Mutations in a nanobody designed against a DUF4276 family protein

The target is a DUF4276 family protein from Alphaproteobacteria.

Target sequence: MSIRLAVSVEGQTEERFVKVVLAPHLAGFRIWATPVIVATSRSAAGTKAKGGGINLDRVVGELRRLRFDYRDGFVTSLYDFYGFRDRQPGEDVAALELRIAQRLGSPPNLIPYVQLHEFEGLLLSDPAMVAAYFKAPALETLVASAVARAGSPERVNDGPNTAPSKRLEEWTREHAPPLLRYTARTKLLHAPQFADHLKLPVIRAACARFDDWVSRLERLRR

Starting nanobody, numbered sequentially along the chain: QVQLVESGGGLAKPGGSLRLSCVATGTNISSDVLGWYRQAPGKDRELVAEISDQGYAYYADSVKGRFTISRDDAKNAVYLQMSDLKSEDTAVYYCNIRSFYSDTSGPGTQQYWGQGTRVTVSS

A model of the two together, with the target as the first chain:
């Protein structure tokens, strides 16, 4: 019997990633993944709000609804650790996932997943792709060096102004053509295209937590 | 009342092609998982192909590369294009719809089956 899987996501970047990368992969396991964006606010025009961050109450409310709708299947998430607003002091990513689960009564069909540290960290798994995408050959070495220093792409966010997105801003400002620079204003232009260029096997080889999550999803039929 | 009507079965030669169709009435299939199963004489019913509401398809190993499932939600229909037919493809083929309901305390899912259409592959 095939399994329905809801994937609660923060925004359009993660939604695209689920549609283009994760869902096609899980289809080979008869797992039908559907991304659902967490609504954080509504614009005056009635369109779904962009940005605004997430917090525990918003996530719990959304996951509760999805858990009921998908009670014959499973619910997971893909949220950024860096942008999660009401983390407790010293709380690591595993502690946050546990706290989300506990607020919902730790049901067996819920797998809260939080990406360490940002979605952009997954891009650092493929230095050559980053360099090619930004037309900036120097980025290949810069990305590889940052990953080597941190130990893995998932560990890149361990100094002042060093989140993966901030590093991309600095590196592309220095090395990329002006129209391709990664900025707070242009990241919405780049983010969907990252989903189109990411290779799942490359990410899984480099990102142990992400790989464990995908492996767990692959086994839901068992 | 939900009804599924299969068509397009019949006799084919090895290497030939057939296209099965299933039209649903009494339900809207656009949010449903759709599938084709088959049952040869003396065997259990087995999955042939399945397609999600998002358009992702799964195929049994025995039919990969030869069969294609597709859906047309505007016509409330699901199709199975069968190519390079083999004698082991001889079976009765059944359309299946798996619907999901969010407003009930029950299992949250319901399956519907067609009557079947016979496919015979012989020289």

All structures are computed, and every statement about binding rests on a prediction for the interface, not on a measurement.

Trial 1, Q54M, gives a predicted gain. In the binder's CDR2, Gln54 only grazes target Thr34, whereas Met54 rests against target Lys19. The flexible, nonpolar methionine plausibly suits the hydrocarbon stem of the lysine. This variant becomes the baseline.

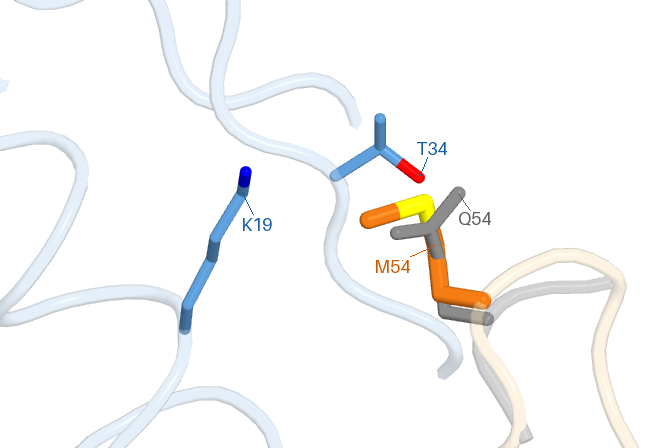
Q54M near target Lys19 and Thr34, with the old side chain in gray, the new one in orange and target residues in blue. Each close-up shows one of several predicted models, with close polar atoms joined by dashes; the discussion ignores those that don't recur across predictions.

Trial 2, G108S/T109V, produces a large predicted loss. In the baseline, CDR3 residue Gly108 has faint contact with target Arg71 and Asp72, and Thr109 with Asp72. The variant cannot be placed on the target with confidence. Reduced backbone freedom or the removal of a hydroxyl beside an acid could be responsible, but the two are not separated. Neither mutation is kept.

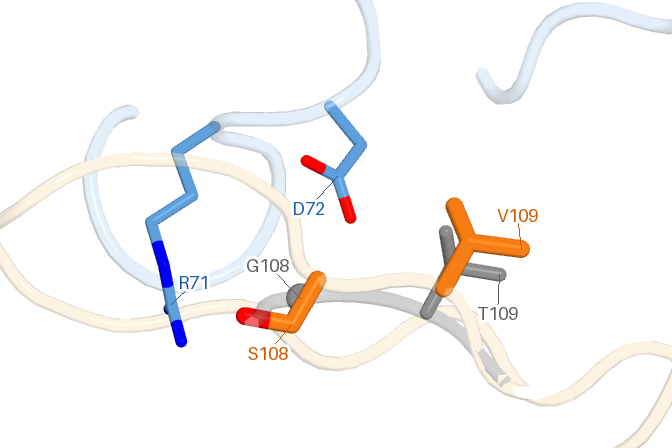
G108S/T109V laid onto the earlier pose, near target Arg71 and Asp72.

In trial 3, S52N/G106S is a better predicted binder. Asn52 in CDR2 lies against target Trp32 as serine did, and Ser106 in CDR3 remains at the fringe of target Arg71. The differences appear elsewhere: binder Tyr37 and Thr109 gain hydrogen bonds to target Arg30 and Asp72, respectively, while binder Asp103 loses a backbone hydrogen bond to Arg71. This suggests a small resettling of the interface, attributable to neither mutation alone. Both enter the baseline.

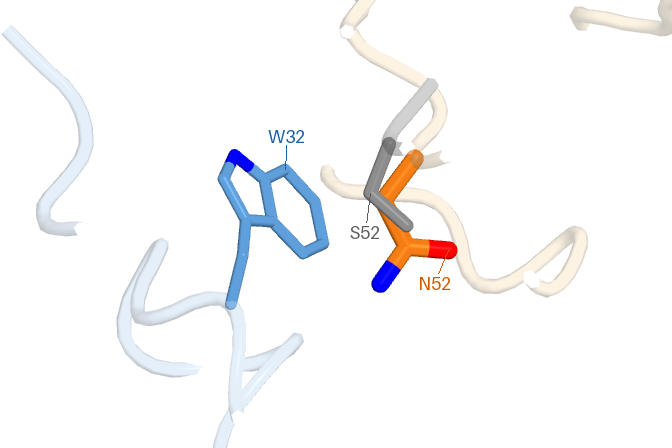
S52N beside target Trp32.

For trial 4, D32A/S102V, the predicted effect is negative. Binder position 32, in CDR1, has no stable contact before or after. In CDR3, Ser102 brushes target Phe68, Asp69 and Arg71, and Val102 is equally loose beside Arg4, Asp69 and Tyr70. Target Phe68 exchanges binder Thr104 for Pro107, whose backbone also bonds to Arg71, and binder Met54 firms up its contact with target Lys19. These shifts do not clearly explain the loss, and the baseline stands.

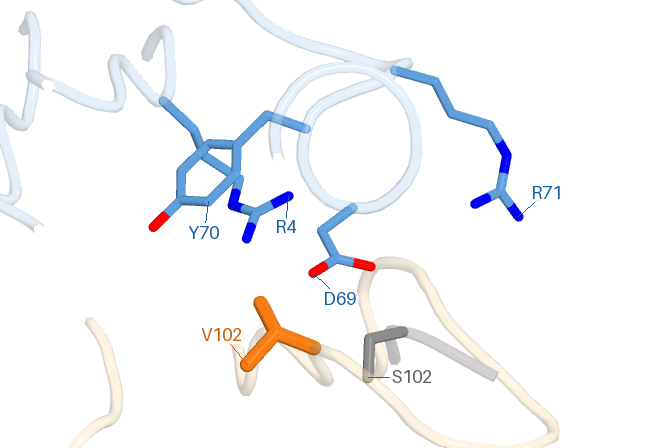
S102V among target Arg4, Asp69, Tyr70 and Arg71.

Trial 5, Y56F, leads to a large predicted loss. Tyr56 in CDR2 lies along a target helix at Lys19, Ala23 and Pro24 and hydrogen-bonds to the Lys19 backbone. Phenylalanine lacks only the hydroxyl, yet no reliable binding mode remains. That hydrogen bond therefore seems to anchor the ring, and tyrosine is retained.

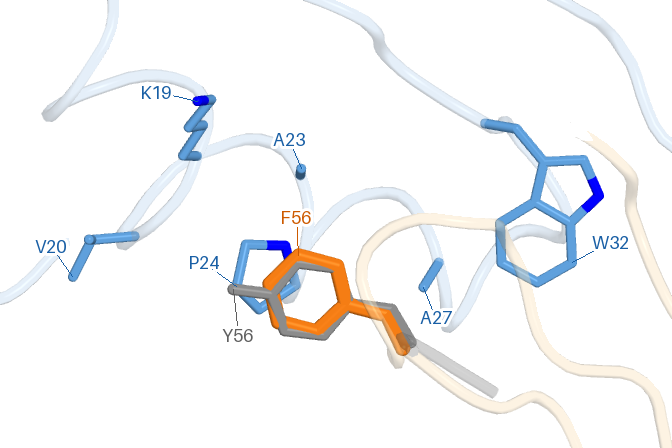
Y56F with target Lys19, Ala23, Pro24 and Trp32.

Trial 6 tests N52D/A57L, a much poorer predicted binder. Both positions are in CDR2, where Asn52 meets target Trp32 and Ala57 lightly touches target Ala27 and Trp32. The variant has no dependable placement. A charge against the indole ring or extra bulk at position 57 could each be unfavorable, and this trial cannot distinguish them. The pair is discarded.

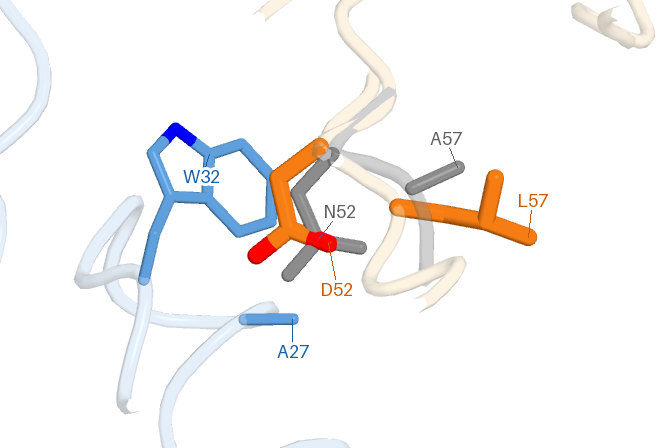
N52D/A57L laid onto the earlier pose, near target Ala27 and Trp32.

With Y56W in trial 7, the predicted effect is strongly negative. The contacts of binder Tyr56 with target Lys19, Ala23 and Pro24 give way to an uncertain complex. Tryptophan is aromatic and can donate a hydrogen bond, but it is wider and its donor sits elsewhere. Together with Y56F, this suggests that the site needs both the shape and the hydroxyl of tyrosine, which stays.

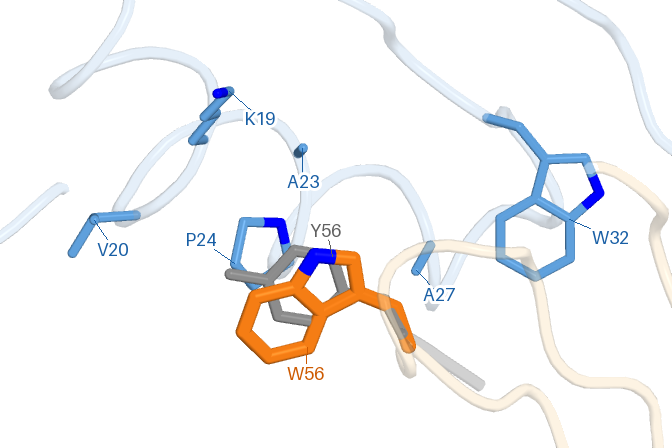
Y56W with target Lys19, Ala23, Pro24 and Trp32.

Trial 8, Y58D, brings a large predicted loss. Tyr58 in CDR2 covers target Gly28, Arg30 and Trp32, and with aspartate the prediction finds no convincing arrangement. Although an acid could in principle pair with Arg30, it probably cannot replace a broad ring spanning three residues. The baseline is unchanged.

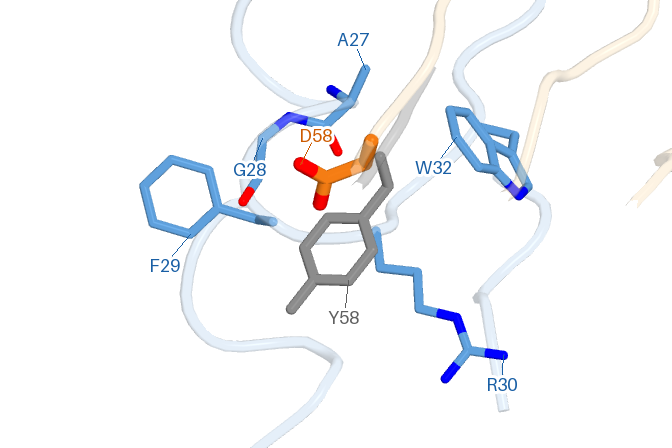
Y58D laid onto the earlier pose, near target Gly28, Arg30 and Trp32.

In trial 9, Y58N is a far poorer predicted binder. The packing of binder Tyr58 on target Gly28, Arg30 and Trp32 is again replaced by a poorly defined complex. Because asparagine is neutral, the missing aromatic surface explains both substitutions better than charge does. Tyr58 is kept.

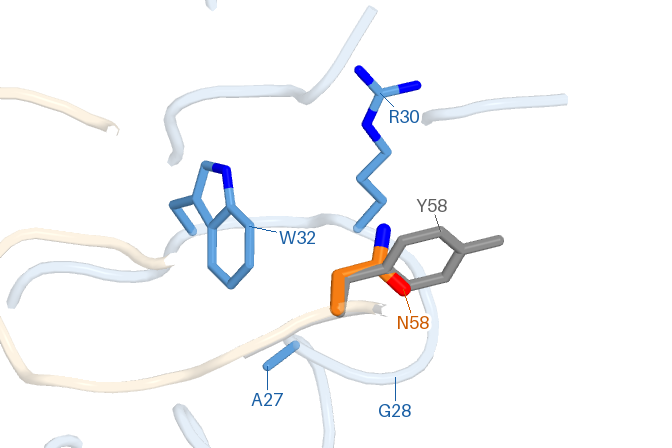
Y58N laid onto the earlier pose, near target Gly28, Arg30 and Trp32.

Trial 10, F100W/S102N, leaves predicted binding essentially unchanged. In CDR3, Trp100 lies against target Arg4 just as Phe100 does, consistent with either ring making a cation–π contact. Asn102 sits more closely on target Asp69 than serine does, without a net benefit for the pair. Neither mutation is carried forward.

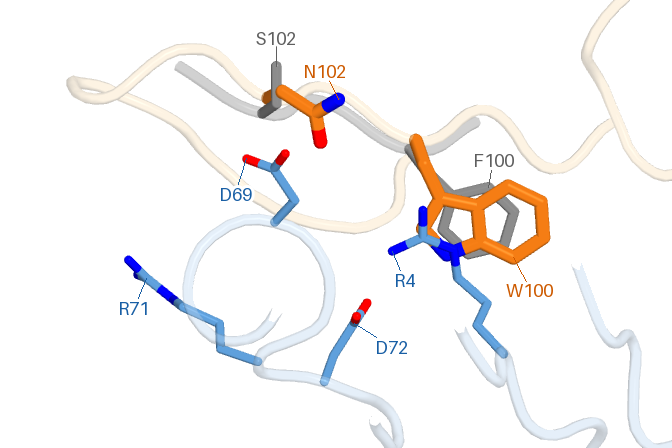
F100W/S102N near target Arg4, Asp69, Arg71 and Asp72.

Trial 11, V33Q, results in a large predicted loss. Val33 in CDR1 supplies a compact hydrophobic contact to target Trp32, and the glutamine variant is not confidently positioned. A longer, polar side chain probably fits badly among the binder residues that surround this indole. Valine remains.

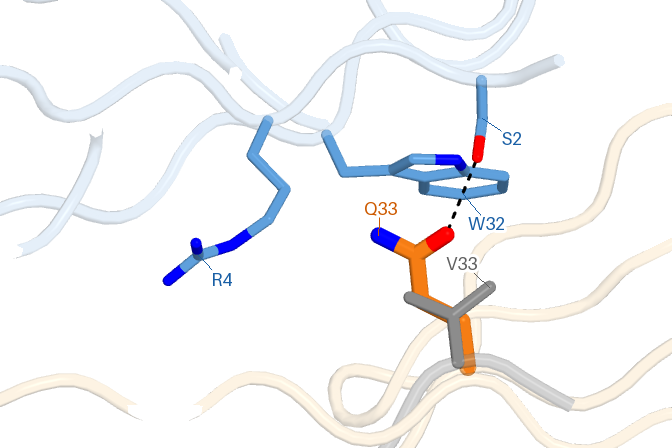
V33Q near target Ser2, Arg4 and Trp32.

For trial 12, A57L alone, the predicted effect is strongly negative. Binder Ala57 has only marginal contact with target Ala27 and Trp32, yet leucine leaves no credible complex. The contacts do not explain this, although added bulk might disturb the flanking binder residues Tyr56 and Tyr58. A57L is enough to account for the outcome of trial 6, so the effect of N52D remains unknown. The baseline keeps alanine.

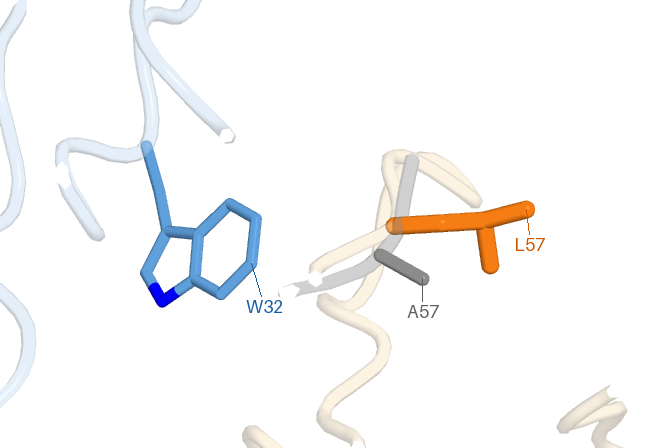
A57L near target Trp32.

Trial 13 combines Y56N/Y58M and yields a much poorer predicted binder. It removes both CDR2 rings, one from the target helix at Lys19, Ala23 and Pro24 and the other from target Gly28, Arg30 and Trp32, and no trustworthy pose emerges. The individual contributions are unresolved, but the result agrees with the single substitutions at both positions. The pair is dropped.

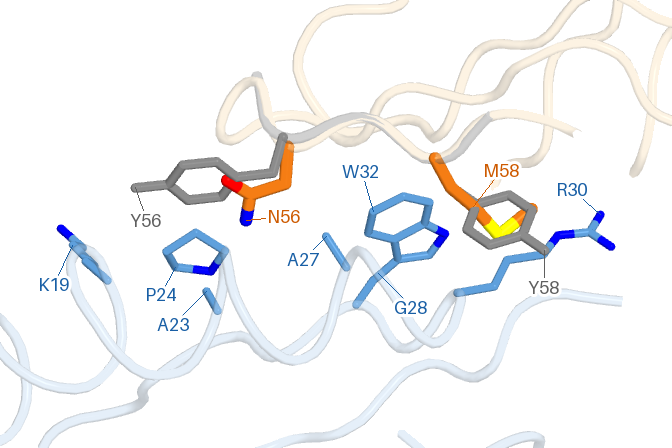
Y56N/Y58M laid onto the earlier pose, near target Lys19, Ala23, Pro24, Gly28, Arg30 and Trp32.

Trial 14, P107S, gives a predicted gain. Pro107 in CDR3 only skims target Arg71. Ser107 hydrogen-bonds to Arg71 through both its backbone and its side chain, lies against target Phe68 and bonds to that residue's backbone. Binder Ser102 also gains a hydrogen bond to target Asp69 and Met54 settles on target Lys19, while binder Thr104 leaves Phe68. Serine's hydroxyl and freer backbone probably let the loop match this polar patch. The variant becomes the baseline.

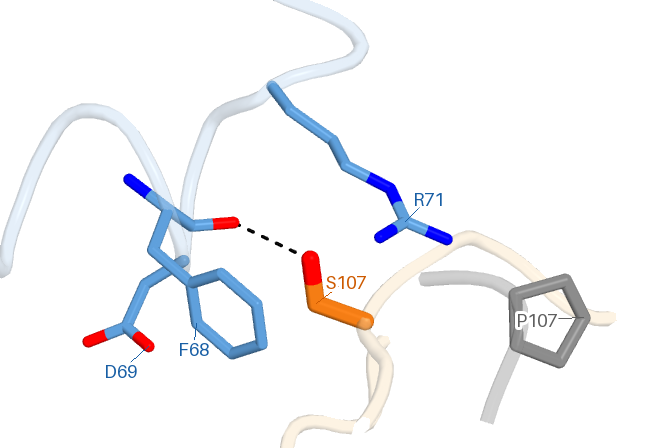
P107S with target Phe68, Asp69 and Arg71, the earlier binder laid onto the new pose.

In trial 15, F100L causes a large predicted loss. Binder Phe100 rests on target Arg4, whereas the leucine variant has no well-supported orientation. Since tryptophan is tolerated here alongside S102N, the arginine appears to need a flat aromatic partner, with hydrophobicity alone being insufficient. Phenylalanine is retained.

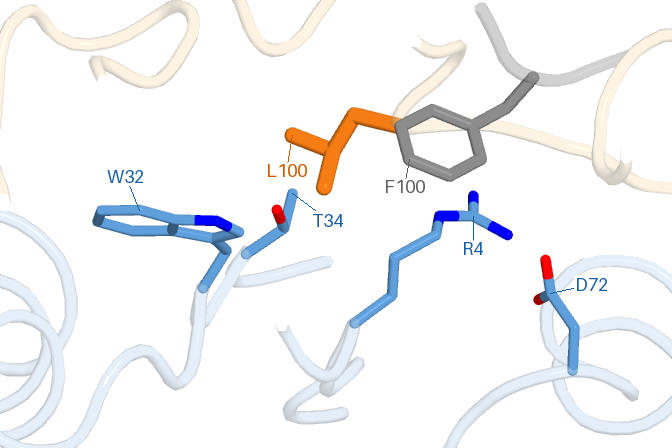
F100L laid onto the earlier pose, near target Arg4, Trp32, Thr34 and Asp72.

The best design is that of trial 14, carrying S52N/Q54M/G106S/P107S. It is a much better predicted binder than the starting nanobody, and its modelled interface is moderately confident.

Final sequence: QVQLVESGGGLAKPGGSLRLSCVATGTNISSDVLGWYRQAPGKDRELVAEINDMGYAYYADSVKGRFTISRDDAKNAVYLQMSDLKSEDTAVYYCNIRSFYSDTSSSGTQQYWGQGTRVTVSS

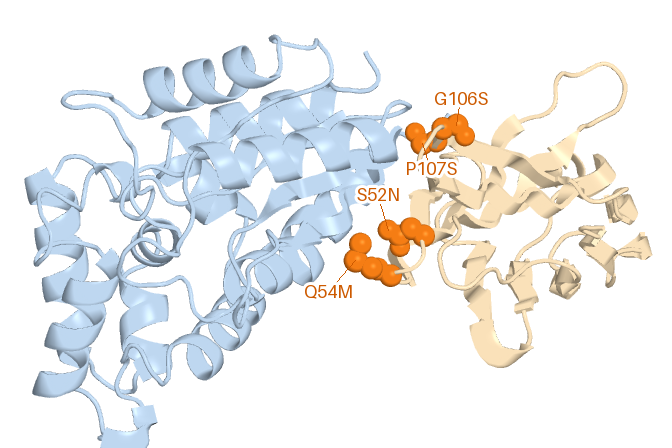
The final complex, with the target in pale blue, the binder in pale orange and side chains that differ from the start as orange spheres.

Overall, the predictions favor a binder that encloses target Trp32 and engages the surfaces on either side. Binder Val33, Glu50, Asn52 and Tyr58 surround the indole, with a compact hydrophobe preferred at 33 and an aromatic ring at 58. The target helix from Lys19 to Pro24 calls for tyrosine at binder position 56 and benefits from methionine at 54, while target Arg4 favors an aromatic ring at 100. Binder Tyr37, Leu47 and Glu50 meet target Arg30, with Glu50 forming a salt bridge, and binder Arg98 bonds to target Ser2 despite lying near the like charge of Arg30; these four positions are untested. Target Phe68, Asp69, Arg71 and Asp72 are served by small hydroxyl-bearing CDR3 residues at 102, 107 and 109, with the clearest evidence for Ser107. The predictions disfavor replacing either CDR2 tyrosine, glutamine at 33, leucine at 57 or 100, and the pairs G108S/T109V and D32A/S102V.